The target was a bacterial DUF2325 domain-containing protein.

Target sequence: MSVVIIGGNDRMSTRYKEICKSFDVKAKVFIKYATDLDKKIGSPDFAVVFTDTVSHKMLNSLNARAEKLNFPVELCHSSSVSALKKVLCKYCGGNCEKCRLAQ

Starting minibinder sequence: GPSSNRFATADVEFKGQKFFVALMVVGNDAFVLVFNEDGSVIYFIENGKVIHSDKDYLKKHGLTEKDIKEIIKEAEKDPKFARIAKEYLN

Structure prediction before any mutation:
Amino acid sequence: MSVVIIGGNDRMSTRYKEICKSFDVKAKVFIKYATDLDKKIGSPDFAVVFTDTVSHKMLNSLNARAEKLNFPVELCHSSSVSALKKVLCKYCGGNCEKCRLAQ
Amino acid sequence: GPSSNRFATADVEFKGQKFFVALMVVGNDAFVLVFNEDGSVIYFIENGKVIHSDKDYLKKHGLTEKDIKEIIKEAEKDPKFARIAKEYLN
């Protein structure tokens, strides 16, 4: 299972990847816009947008990709560890033991 | 078509200032984001509820909450935005 994370705190990029790995989810993290972002997003199983720090260019690139490939996009106002875990738990089937143990 | 994601964007000029407005529908949830001309989020609505408003930005730039609603209304003039908004933002 793979996720693309758009936005968030730039000091947290490695932490986001570690959290995703603990849920057996491979993550790509894009804190800021990058050239050819739509191509770099690839074909994830889902995406997470941290809306407190996302830019219009990043969101536009993600939306174009998601519309073409029809993968779901989760929007979170908070870029916290707790917010990310809630989304990951949703995609782990809602009964994820890792979600309960990580609290 | 039968997609779980619906997205539209529109550029809006209001009071001599440029904004970008995004409408995103994921399942039964609808999200509206308003970006300033620098591309930063100044307003975020989830299912009609205001989740974030950059009040310092609005005050500094002579904008009110009512102005944001007018900006979103102007975005609805974009054909794709209008079509999705009629389905999800009544």

All structures and binding outcomes here were predicted by computation, and none was measured.

The His52→Tyr variant was predicted to bind more weakly than the starting design. On the binder's fifth strand, the histidine had only grazed target His77, and the tyrosine found no steady partner. Binder Val26 also shifted from target Val73 to Glu74, but these small changes did not clearly explain the loss.

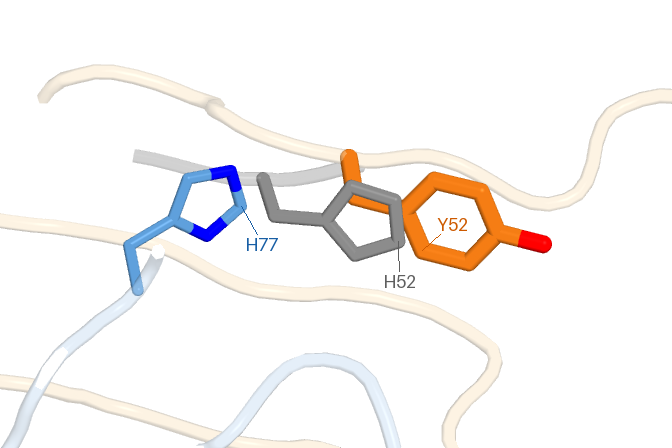
His52→Tyr beside target His77, with the old side chain in gray, the new one in orange and the target in blue. In every panel, a dashed line is a polar contact in that particular model; the description keeps to bonds found in a majority of the models.

Putting Asn5→Ile into the starting design improved its predicted binding. The asparagine, in a loop near the binder's N-terminus, had hydrogen-bonded to the backbone of target Phe71. Isoleucine instead lay against target Asn63, Ala66, Glu67 and Val73, while binder Met24 and Val26 lost touch with that valine. The added nonpolar packing probably outweighed the lost bond in this setting, and the variant became the best design so far.

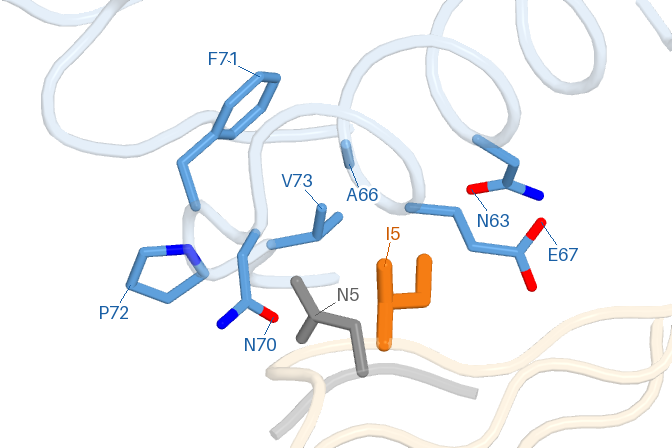
Asn5→Ile with target Asn63, Ala66, Glu67, Phe71 and Val73.

The modelled interface for Phe35→Leu was far worse than that of the best design so far. From the third strand, the phenylalanine had rested against target Ser55, His56 and Leu59, and with leucine the binder could not be placed reliably. Leucine is also hydrophobic, so the ring's size or flat shape probably mattered.

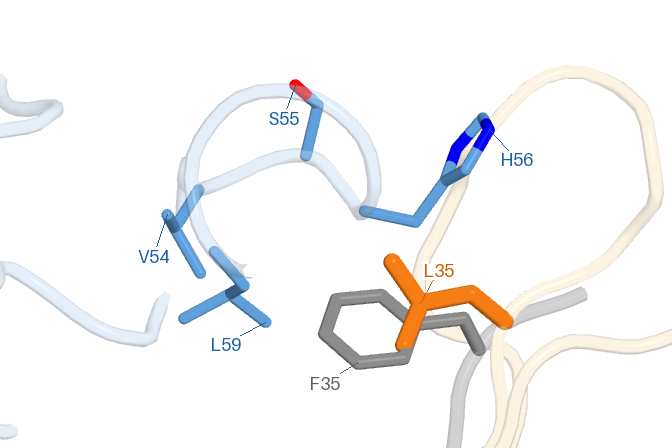
Phe35→Leu with target Val54, Ser55, His56 and Leu59.

With Phe35→Asn, the predicted grip on the target loosened sharply. Again no dependable bound arrangement emerged, leaving no new contacts to inspect. A small polar amide was presumably a poor substitute for a ring that had covered target His56 and Leu59.

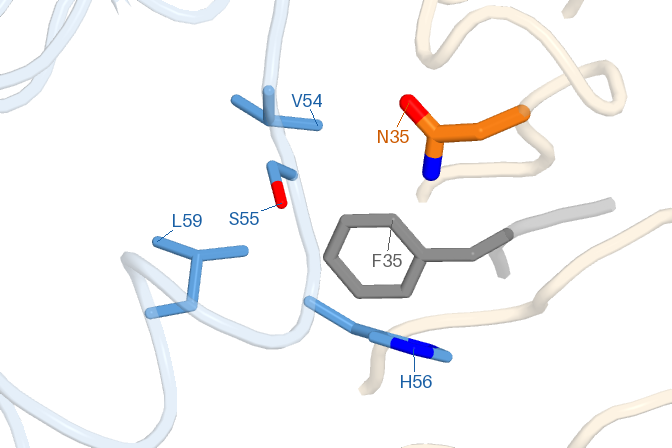
Phe35→Asn shown against target Val54, Ser55, His56 and Leu59.

According to the prediction, Phe20→Tyr/Phe35→Asn/Gly39→Gln made the binder much worse at holding the target. All three original residues had met target His56, the phenylalanines through packing and the loop glycine through a hydrogen bond between backbones. The variant had no convincing docked structure. Since Phe35→Asn had done that alone, little could be learned about the other two mutations.

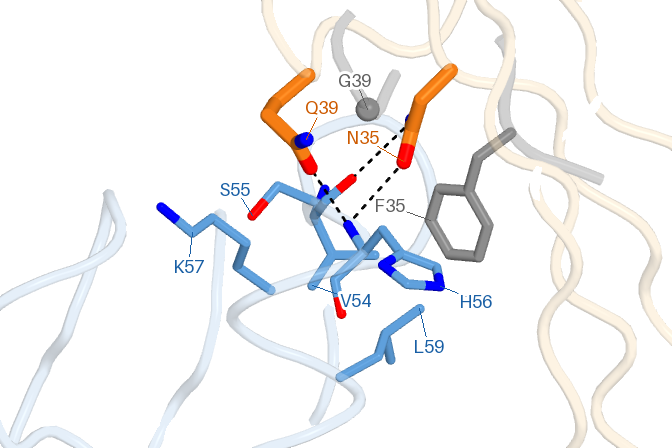
Phe35→Asn and Gly39→Gln near target Ser55, His56, Lys57 and Leu59.

For the Ala22→Lys variant, computed binding was stronger than for the best design so far. The alanine, on the second strand, had scarcely reached target Leu59. Lysine packed against that leucine and hydrogen-bonded to target Asn60, which suggested a use for both its hydrocarbon stem and its amino tip. Although a few contacts near the binder's N-terminus were lost, Lys22 was carried forward with Ile5.

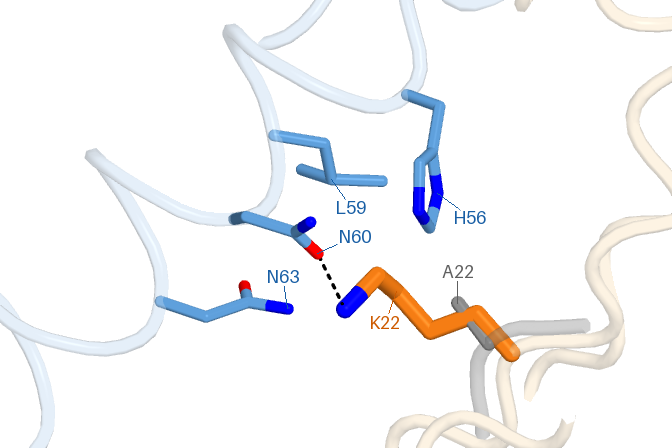
Ala22→Lys with target His56, Leu59, Asn60 and Asn63.

Taking on Ser3→Pro/Met24→Asn/Phe35→Leu brought a large loss of predicted binding. In the N-terminal loop, proline exchanged the serine's hydrogen bond to target Asn70 for packing against target Pro72. On the second strand, Asn24 hydrogen-bonded to target Asn63 but lacked the methionine's contact with target Leu59. Binder Leu35 still touched target His56, though no longer Ser55. Thinner hydrophobic coverage was a plausible cause, but the three mutations' shares could not be separated.

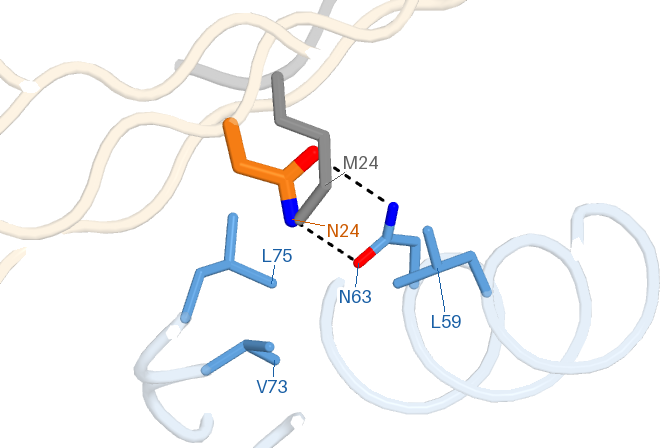
Met24→Asn with target Leu59, Asn63, Val73 and Leu75.

The interface computed for Phe20→Ile/Val41→Glu/Phe44→His was far poorer than that of the best design so far. Binder Ile20 still met target His56, and Glu41, in a loop, pressed against target Thr51. On the fourth strand, His44 hydrogen-bonded to that threonine and stayed against target His77, but lost the phenylalanine's contact with target Leu75. Binder Leu33 also came away from target Thr51 and Leu59. Together, the mutations may have made this face too polar.

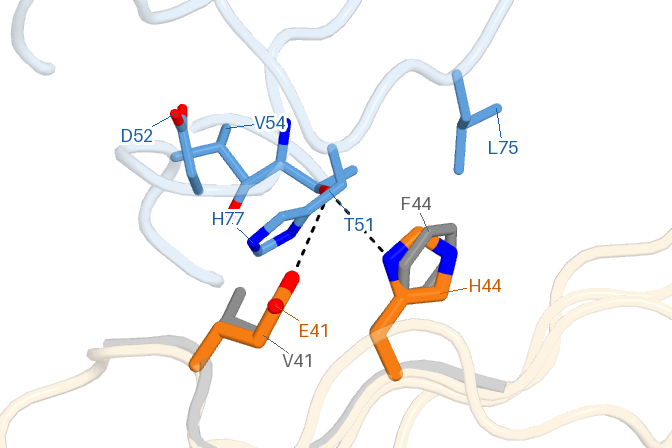
Phe44→His and Val41→Glu with target Thr51, Val54, Leu75 and His77.

The modelled grip of the Val26→Thr variant neither tightened nor loosened appreciably. The valine, on the second strand, had only brushed target Val73, whereas the similarly sized threonine hydrogen-bonded to its backbone. The bond may have just repaid the cost of taking a hydroxyl out of water. The best design so far kept its valine.

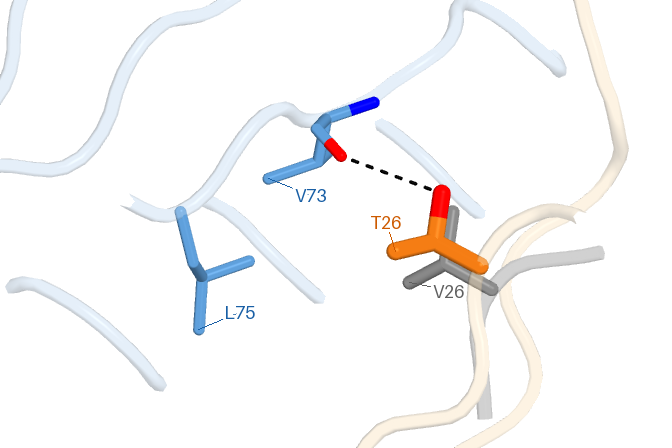
Val26→Thr beside target Val73 and Leu75.

The prediction had Ile5→Asn/Val26→Thr/His52→Tyr making the binder better at holding the target. The restored Asn5 traded isoleucine's packing for hydrogen bonds to the backbones of target Ala66 and Phe71, while its own backbone bonded to target Asn70. Binder Thr26 both bonded to and packed against target Val73, and Tyr52 lay against target His77, as the histidine had in the preceding design. Binder Phe7 also gained a backbone hydrogen bond to target Glu67.

None of these residues had been preferred in the earlier single comparisons, so the gain probably depended on their combination or on the presence of binder Lys22. All three were carried forward with that lysine.

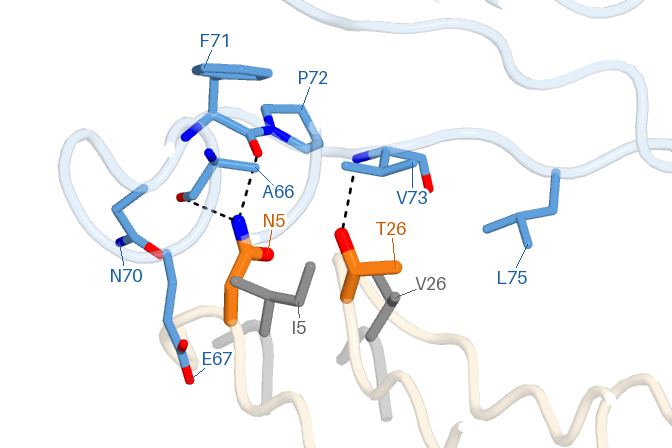
Ile5→Asn and Val26→Thr with target Ala66, Glu67, Asn70, Phe71 and Val73.

The Asn5→Tyr/Arg6→Lys/Phe7→Lys variant was expected to bind much more weakly than the best design so far. Tyrosine reached target Asn63 and Val73 but gave up the asparagine's hydrogen bonds. On the first strand, Lys6 had no lasting contact where arginine had skimmed target Glu67. Binder Lys7 formed a salt bridge with that glutamate, but lacked the phenylalanine's backbone bond to it and its packing against target Ala66. The new charge pair apparently could not cover the combined losses.

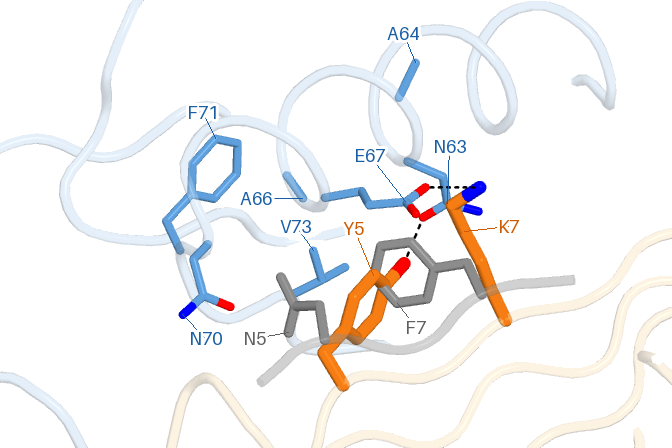
Phe7→Lys and Asn5→Tyr with target Asn63, Ala66, Glu67, Phe71 and Val73.

Introducing Phe31→Ile left predicted binding about the same. Both side chains reached target Leu75 from the third strand, so an aliphatic group seemed to serve as well as a ring here, even though binder Leu33 lost contact with target Thr51 and Leu59. The mutation was not kept.

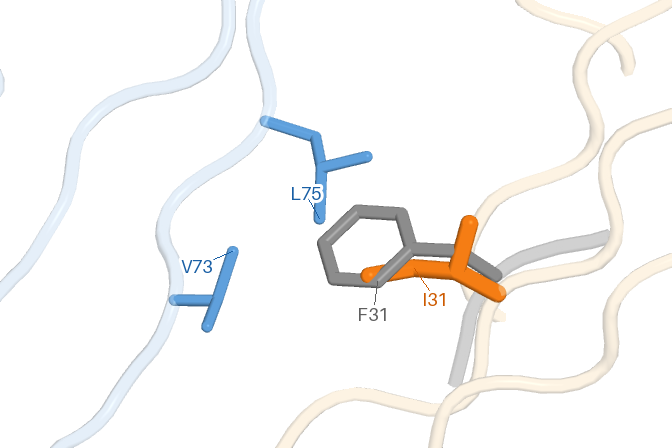
Phe31→Ile beside target Val73 and Leu75.

The predicted interface for Lys22→Arg was roughly equal to that of the best design so far. Arginine preserved the packing against target Leu59 and the hydrogen bond to Asn60, and added hydrogen bonding to target His56. Meanwhile, binder Met24 and Leu33 both lost target Leu59, which may have cancelled the benefit. Lysine stayed.

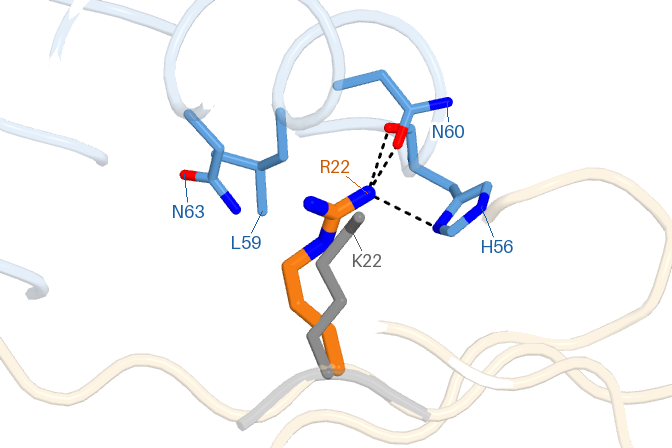
Lys22→Arg with target His56, Leu59, Asn60 and Asn63.

With Met24→Asn alone, the computed grip loosened. Methionine had spanned target Leu59, Asn63, Val73 and Leu75. The shorter, polar asparagine hydrogen-bonded to Asn63 but, of those hydrophobic residues, retained only Leu75. Binder Asn5 and Phe7 also lost hydrogen bonds, suggesting that filling this patch helped seat the N-terminal segment.

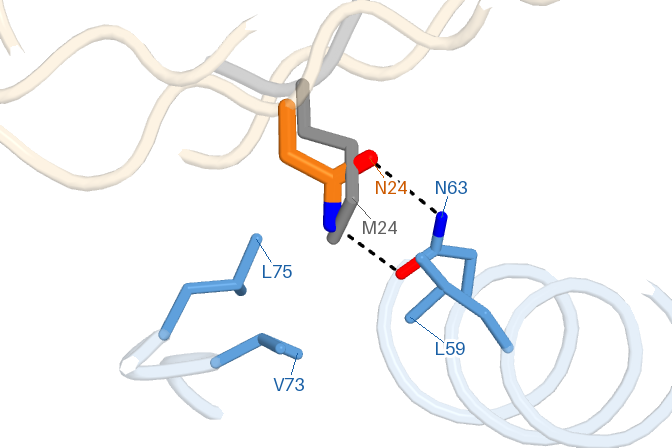
Met24→Asn among target Leu59, Asn63, Val73 and Leu75.

By the prediction, Gly39→Tyr left the binder worse at holding the target. The loop kept its backbone hydrogen bond to target His56, and the new ring packed against that residue. However, binder Phe35 lost target Ser55 and binder Leu33 lost target Leu59. The added bulk may have disturbed its neighbors, or the loop may have needed glycine's conformational freedom.

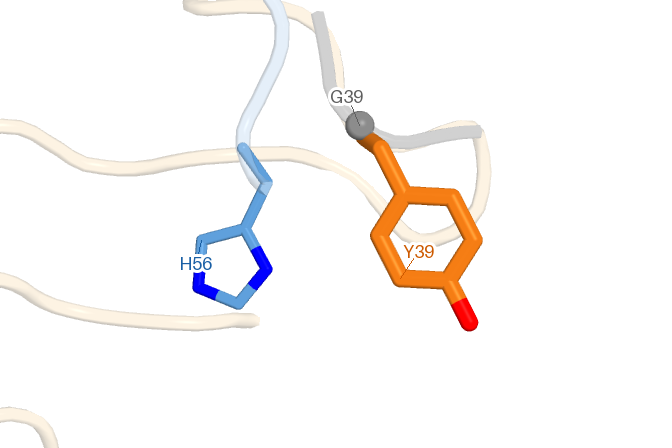
Gly39→Tyr beside target His56.

Modelled binding of the Asn5→Met variant was far weaker than that of the best design so far. Methionine lay against target Asn63, Ala66 and Glu67, but the hydrogen bonds to target Ala66, Asn70 and Phe71 disappeared, as did the one from binder Phe7 to target Glu67. Isoleucine had helped with similar packing in the starting design, where the asparagine bonded only to target Phe71. Here there was a fuller network to lose, which could explain the difference.

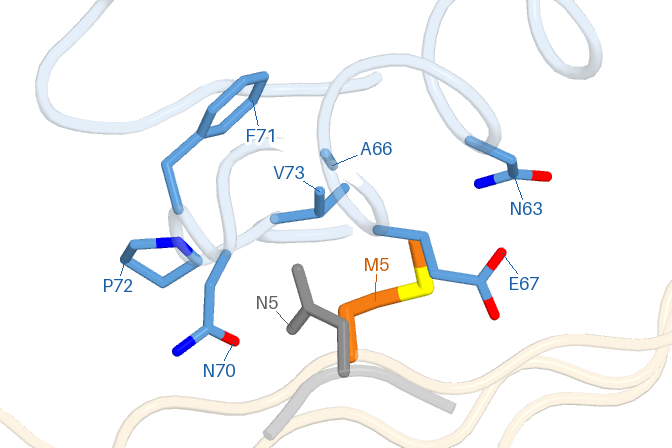
Asn5→Met with target Asn63, Ala66, Glu67, Asn70 and Phe71.

Giving the binder Met24→Val resulted in a large predicted loss of binding. Valine touched target Leu75 but none of the methionine's other partners, and binder Asn5 and Phe7 shed the same hydrogen bonds as with Met24→Asn. With both a polar and a nonpolar short replacement faring badly, reach seemed to matter at this position.

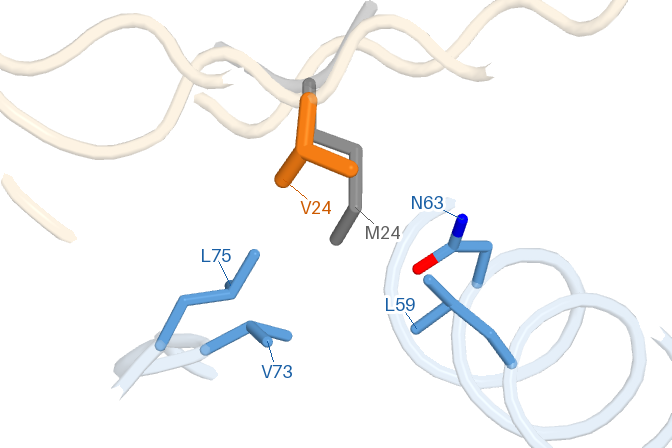
Met24→Val with target Leu59, Asn63, Val73 and Leu75.

For Asn5→Pro/Phe20→Arg/Leu33→Tyr, the predicted interface was far worse than that of the best design so far. No trustworthy complex emerged, so any explanation was tentative. Proline lacked the hydrogen-bonding groups of binder Asn5, arginine put a charge where a ring had met target His56, and tyrosine added bulk where the third-strand leucine had fitted against target Thr51, Leu59 and Leu75. Any of these could have contributed.

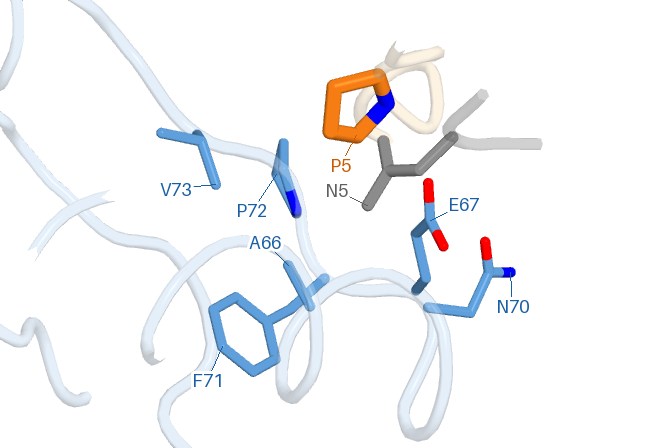
Asn5→Pro with target Ala66, Glu67, Asn70 and Phe71.

The best design overall carried Ala22→Lys/Val26→Thr/His52→Tyr, with position 5 back at its original asparagine. It was predicted to bind far better than the starting design, and its interface was modelled with confidence.

Final sequence: GPSSNRFATADVEFKGQKFFVKLMVTGNDAFVLVFNEDGSVIYFIENGKVIYSDKDYLKKHGLTEKDIKEIIKEAEKDPKFARIAKEYLN

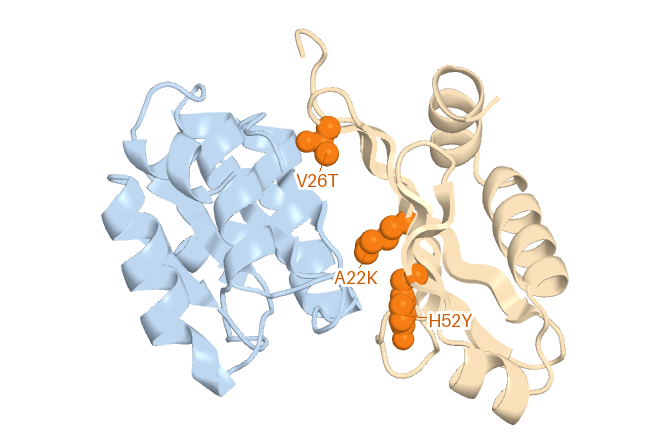
The whole final complex, with the target in pale blue, the binder in pale orange and the side chains that differ from the start as orange spheres.

Against this target, the predictions favored a largely hydrophobic sheet face covering target Leu59, Val73 and Leu75 and extending to His56. The clearest preferences were for a long, flexible nonpolar side chain at binder position 24 and an aromatic ring at 35. Binder position 22 did best with a long side chain whose polar tip reached target Asn60, either lysine or arginine, and glycine was preferred to tyrosine at 39. Binder position 31 accepted either phenylalanine or isoleucine. The binder's Phe7, Phe20, Leu33 and Phe44 supplied further packing, though they were only ever changed alongside other residues.

At the edge of that face, the predictions favored hydrogen bonds to the target's backbone from binder Asn5 and Thr26, in combination with Tyr52 against target His77. They argued against shortening the central hydrophobic side chains, trading their packing for an isolated polar contact, or replacing binder Asn5 once its fuller hydrogen-bond network had formed.